# Shaping a nanobody against ketopantoate reductase

The target was the C-terminal region of ketopantoate reductase PanE/ApbA from the Terrabacteria group.

Target sequence: MLNVGVNQTCMVYGTTYGGVINEEEPHRTFISAMREVIAVANAEGIALSEKELNMYVSLIASLQPDLMPSMAQDRINKKPCEVDAFSGKLIELAERHGLHVPVNRFLNRQAKEIESEYI

Starting nanobody: EVQLVESGGGLVQPGGSLRLSCAASGYTGTFFVMGWYRQAPGKGREFVAAIFDFGSADYADSVKGRFTISRDNSKNTVYLQMNSLRAEDTAVYYCAAYETYGGINEYWGQGTQVTVSS

All structures here were computed, so every effect on binding is a prediction rather than a measurement.

## CDR2 and the neighbouring loops

Round 1 introduced F54I/G102A, and predicted affinity decreased sharply from the starting design. The binder's Phe54 in CDR2 had rested against target Glu25 and Phe106, while Gly102 in CDR3 only grazed target Arg35. The variant could not be placed reliably, leaving its contacts unknown. Isoleucine may have covered less surface than the ring, or alanine may have restricted CDR3.

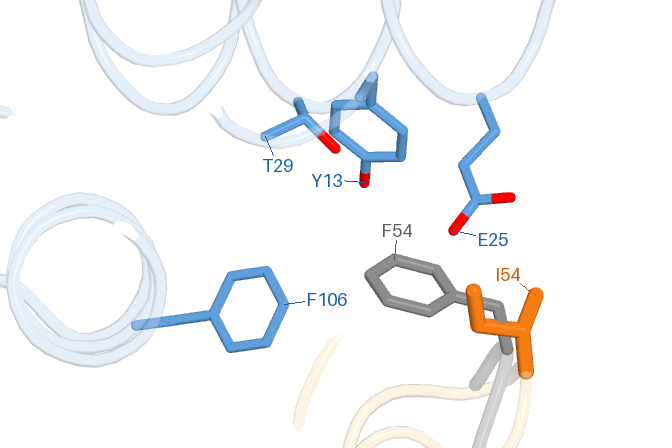
F54I, with the old side chain in gray, the new one in orange, and target Tyr13, Glu25, Thr29 and Phe106 in blue. Dashes in these pictures mark polar contacts in a single prediction; the text goes by what most predictions agree on, which may be fewer bonds.

In round 2, D53Y/F54D/G103P was predicted to bind much more weakly. No dependable pose emerged, but the mutations removed both the charge that paired binder Asp53 with target Arg28 and the ring of binder Phe54. The new aspartate might have repelled target Glu25, and proline could have distorted CDR3.

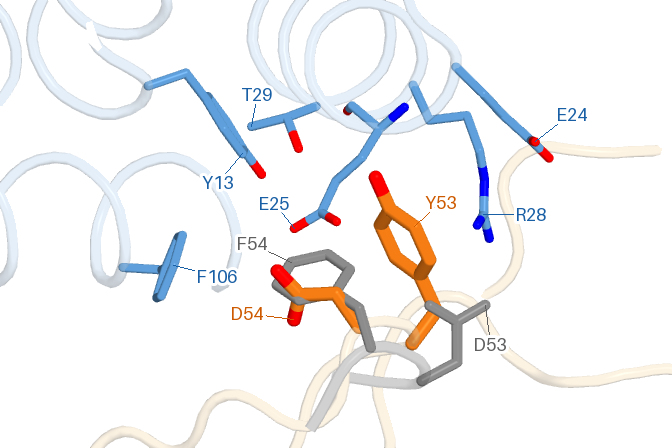
F54D and D53Y, laid onto the earlier design's pose, near target Glu24, Glu25, Arg28 and Phe106.

Round 3 tried D58L/Y101F, which reduced predicted binding. Binder Asp58 had lain against target Phe106 and formed a salt bridge with target Arg109, whereas binder Tyr101 hardly reached target Arg35. The new arrangement was uncertain, although leucine's lack of charge is a plausible cost.

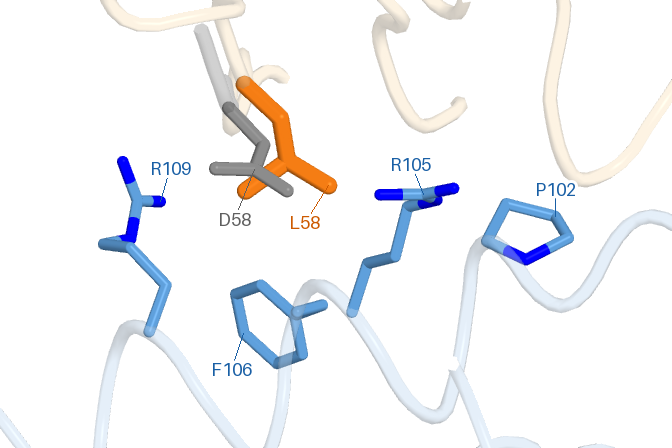
D58L beside target Arg105, Phe106 and Arg109.

With F32Y/D58Y in round 4, predicted affinity decreased. Phe32 in CDR1 had sat among target Arg28, Ser32 and Val103. Without a trustworthy model of the variant, the effect of adding a hydroxyl there could not be separated from that of removing the acid at binder position 58.

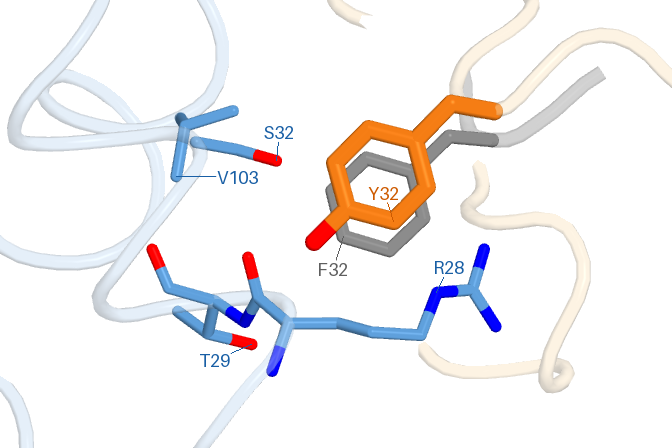
F32Y among target Arg28, Thr29, Ser32 and Val103.

## CDR3 along target Arg35

Round 5 combined D58Y/Y101W/I104T, and predicted binding was greatly reduced. The binder gave up its charged partner for target Arg109, and Ile104, which had leaned on target Arg35, became smaller and more polar. Either change, or the bulky tryptophan, could have contributed, but the pose was too uncertain to tell.

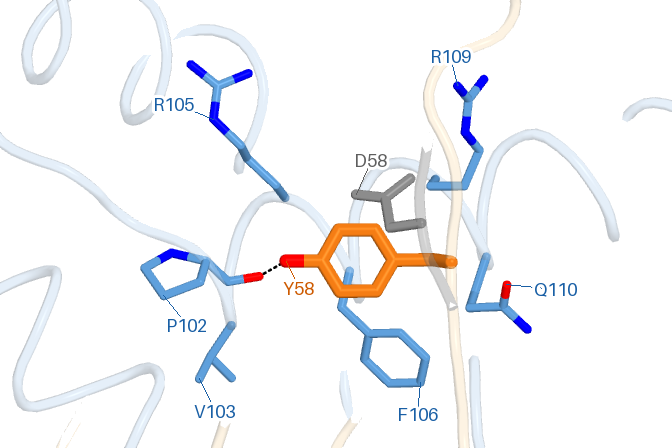
D58Y near target Phe106, Arg109 and Gln110.

The round 6 variant, G103L/I104L, was predicted to bind more weakly. Both binder positions had been near target Arg35, and the new contacts could not be established. Replacing a flexible glycine and shifting the neighbouring side chain's branch point may have disturbed the loop. The starting design remained the current lead.

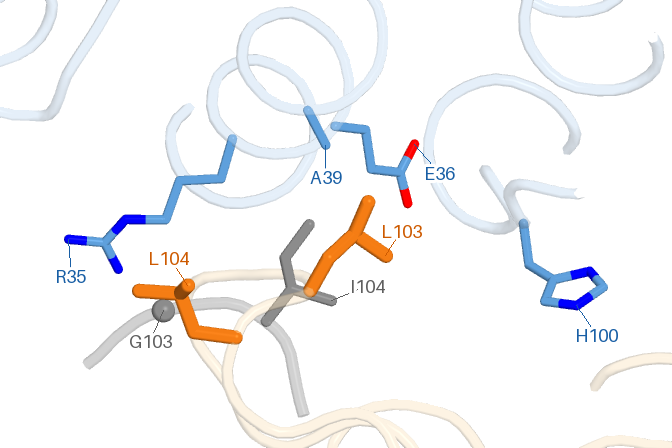
I104L and G103L alongside target Arg35, Glu36, Ala39 and His100.

## Around target Phe106 and Arg28

Round 7 brought S56R/E106M, and predicted affinity increased. Binder Ser56 had contacted only target Phe106. The longer arginine kept that contact, reached target Tyr13 and formed a salt bridge with target Glu25, which seems a good match for an aromatic patch bordered by an acid. In CDR3, Met106 rested on target His100, where glutamate had made a hydrogen bond. Both mutations were carried forward.

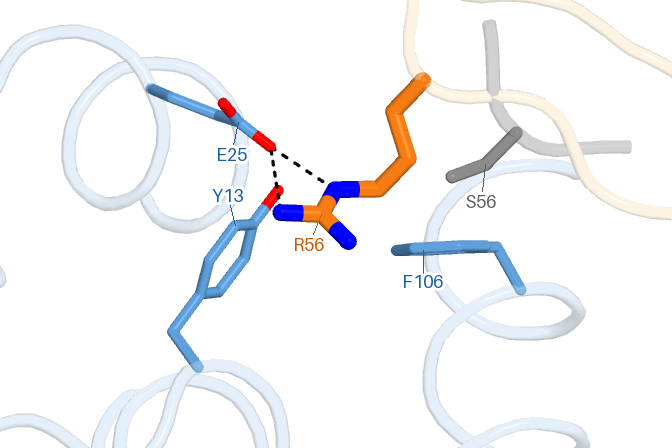
S56R with target Tyr13, Glu25 and Phe106.

In round 8, F32D/F52L was predicted to bind much more tightly. Binder Asp32 replaced the ring's packing with a salt bridge to target Arg28 and a hydrogen bond to target Ser32, plausibly suiting this polar stretch of helix. The smaller Leu52 in CDR2 still met target Phe106, and binder Phe54 gained contact with target Glu24 and Arg28. The pair shared the credit and entered the current lead.

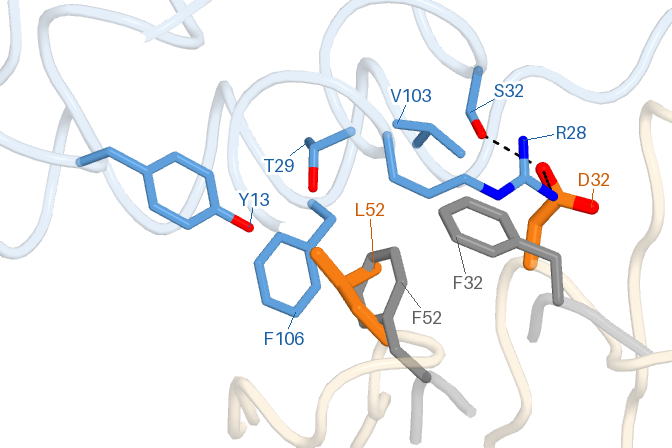
F32D and F52L with target Arg28, Ser32, Val103 and Phe106.

## CDR3 near target Glu36 and His100, and the CDR2 patch

Round 9 tested Y98R/T100Q, and predicted affinity fell steeply. Binder Tyr98 had hydrogen-bonded to target Glu36 and the backbone of target His100 while packing against target Pro102 and Val103. Arginine made a salt bridge to Glu36 and a hydrogen bond to target Ser32 but lost the other contacts. Binder Gln100 lay against target Arg28, whose salt bridge to binder Asp32 disappeared. The new polar contacts apparently could not repay these losses.

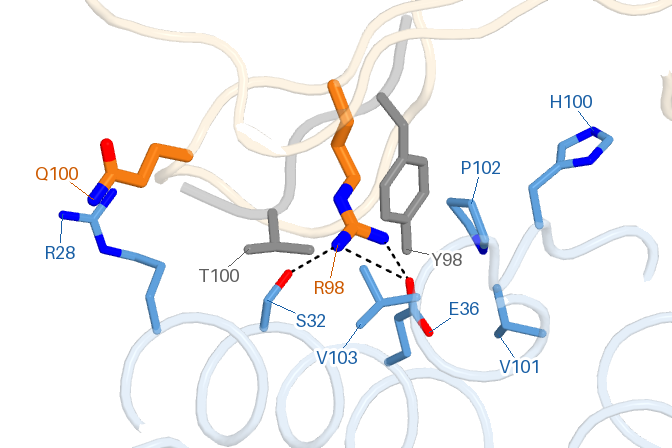
Y98R and T100Q near target Arg28, Ser32, Glu36 and Pro102.

For R56I/M106R in round 10, predicted binding was strongly reduced. No reliable complex was obtained. Isoleucine lacks the reach and charge with which binder Arg56 had engaged target Val12, Tyr13, Glu25 and Phe106, though arginine may also have been a poor neighbour for target His100.

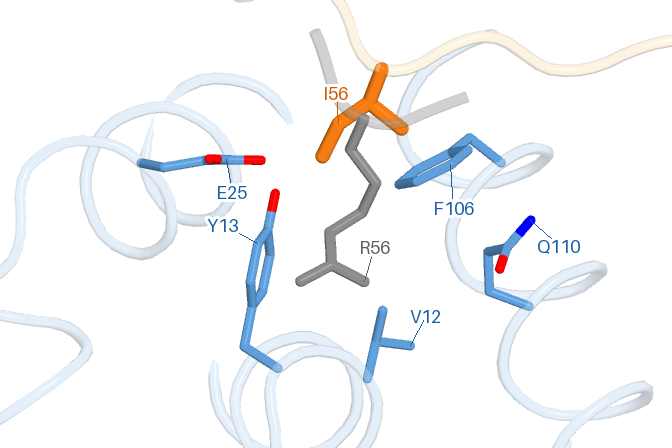
R56I beside target Val12, Tyr13, Glu25 and Phe106.

Round 11 made L52F/R56S/A57T, giving a design predicted to bind far more weakly. Binder Ser56 hydrogen-bonded to target Glu25 but lost arginine's packing. Binder Phe52 added contact with target Val103, while Thr57, like the alanine before it, scarcely met the target. The salt bridge from binder Asp32 to target Arg28 was lost.

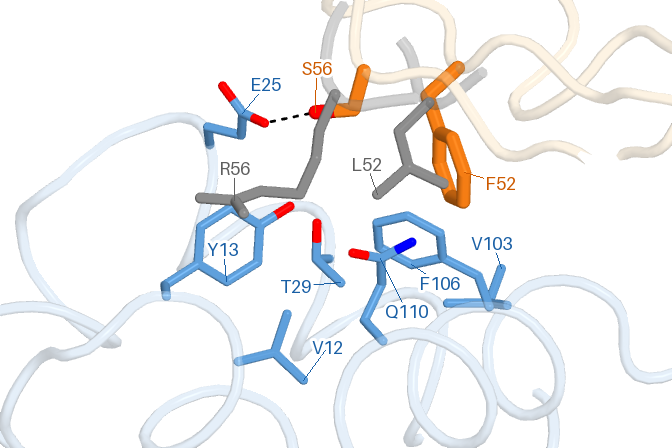
R56S and L52F with target Tyr13, Glu25, Val103 and Phe106.

Round 12 used L52F/A57T alone, and predicted affinity decreased, though less severely. Binder Phe52 again reached target Val103, but binder Asp32 lost its bonds to target Arg28 and Ser32, suggesting that the larger ring or the threonine shifted the fit. Because rounds 11 and 12 differed only at binder position 56, they favored arginine over serine in this background. The round 8 design stayed the current lead.

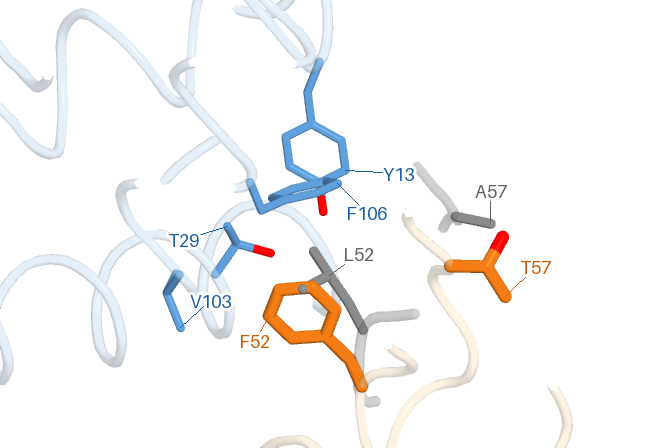
L52F and A57T near target Tyr13, Thr29, Val103 and Phe106.

## Target Pro102, Arg35 and the flanking helices

With T30I/V33L/Y101E in round 13, predicted binding was improved. In CDR1, Val33 had only brushed target Val103, whereas the longer leucine settled against the target's hydrophobic Pro102, Val103 and Phe106. In CDR3, Glu101 turned a marginal contact with target Arg35 into a salt bridge. Binder position 30 remained at the fringe, near target Arg28. Added packing and charge pairing are the likely explanations, although neither was isolated. All three mutations joined the current lead.

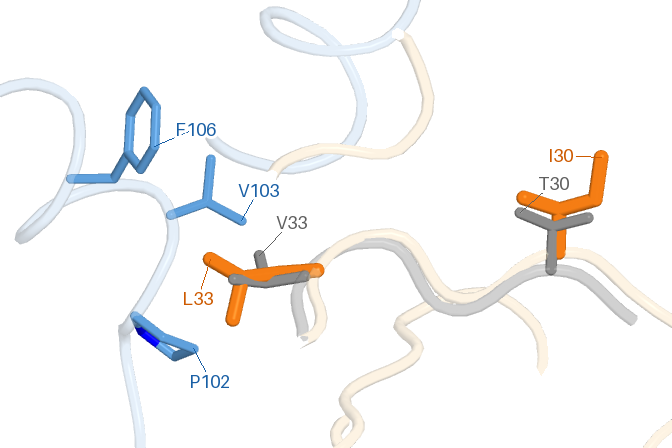
V33L and T30I, shown with target Pro102, Val103 and Phe106.

Round 14 introduced D53Y/I104R and left predicted binding essentially unchanged. Binder Tyr53 lay against target Arg28 in place of aspartate's salt bridge. Binder Arg104 kept isoleucine's contact with target Ala39 but not with target Glu36. Gains elsewhere, including binder Ile30 against Arg28, may have offset the losses. Neither mutation was kept.

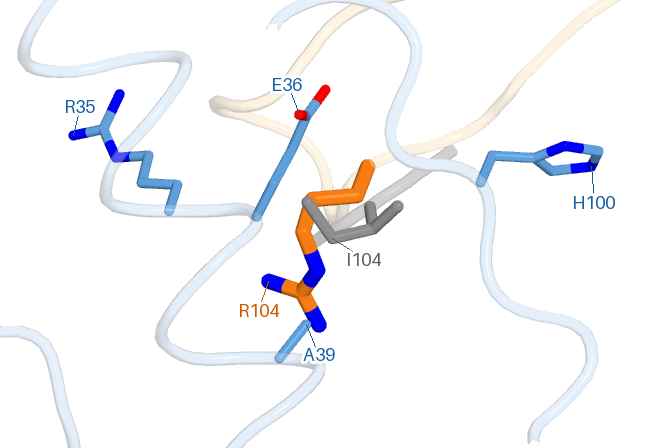
I104R beside target Arg35, Glu36, Ala39 and His100.

A57F/Y98S followed in round 15, and predicted affinity decreased. Binder Phe57 made a backbone hydrogen bond to target Gln110, but Ser98 in CDR3 hardly reached target Pro102 and lost tyrosine's hydrogen bonds. The salt bridge from binder Glu101 to target Arg35 also vanished. Serine was probably too short for this site, and the current lead stood.

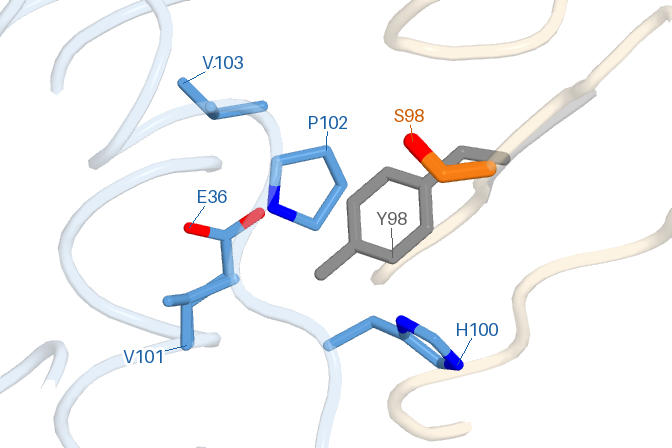
Y98S with target Glu36, His100, Pro102 and Val103.

In round 16, D58Y/M106T was predicted to bind much more weakly. Binder Tyr58 still touched target Phe106 and Arg109, but lacked aspartate's salt bridge to Arg109 and hydrogen bond to target Gln110. Binder Thr106 swapped packing against target His100 for a hydrogen bond. Removing the aspartate also relieved a close approach to the like-charged target Glu113, apparently too little to compensate. The mutations were dropped.

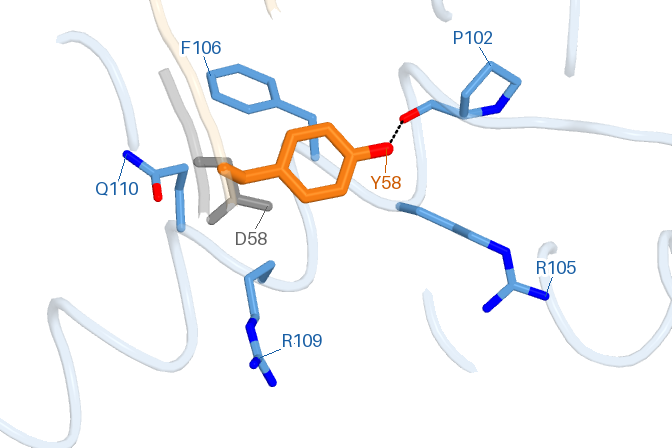
D58Y with target Arg105, Phe106, Arg109 and Gln110.

## The whole interface

The best design overall came from round 13. It carried T30I/F32D/V33L/F52L/S56R/Y101E/E106M and was predicted to bind much more tightly than the start, with a confidently modelled interface.

Final nanobody: EVQLVESGGGLVQPGGSLRLSCAASGYTGIFDLMGWYRQAPGKGREFVAAILDFGRADYADSVKGRFTISRDNSKNTVYLQMNSLRAEDTAVYYCAAYETEGGINMYWGQGTQVTVSS

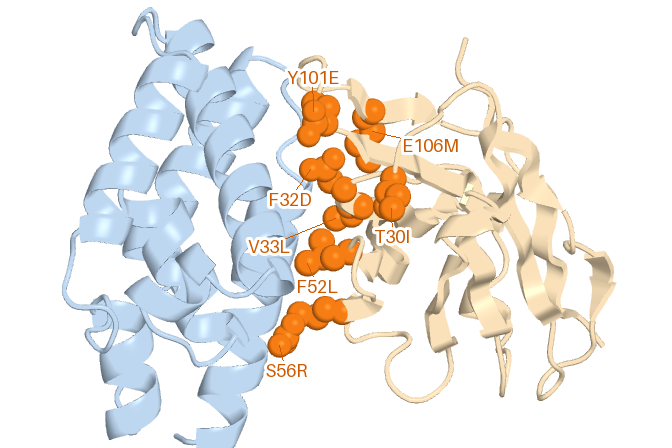
The final complex, with the target in pale blue, the binder in pale orange and side chains that differ from the start as orange spheres.

The predictions favor hydrophobic cover over target Pro102, Val103 and Phe106, supplied by binder Leu33 and Leu52, with Met106 nearby on target His100. Binder Tyr98 combines ring packing with hydrogen bonding, and Phe54 lies along target Glu24, Glu25 and Arg28. At binder position 56 they favor a long arginine reaching target Val12, Tyr13 and Phe106. Its polar partner in the final model was target Gln110 rather than Glu25, so reach may matter more than one particular salt bridge.

Around this patch, the predictions favor binder acids facing target arginines: Asp58 with Arg109, Glu101 with Arg35, and the seemingly more replaceable Asp53 with Arg28. Binder position 32 appears to suit a small polar residue, with aspartate hydrogen-bonding to target Ser32.

They argue against replacing binder Asp58 with leucine or tyrosine, removing the rings at 54 and 98, shortening Arg56, restoring phenylalanine at 52 or substituting the CDR3 glycines. Apart from the comparison at position 56, these preferences rest on mutations made in combination, so each remains an inference.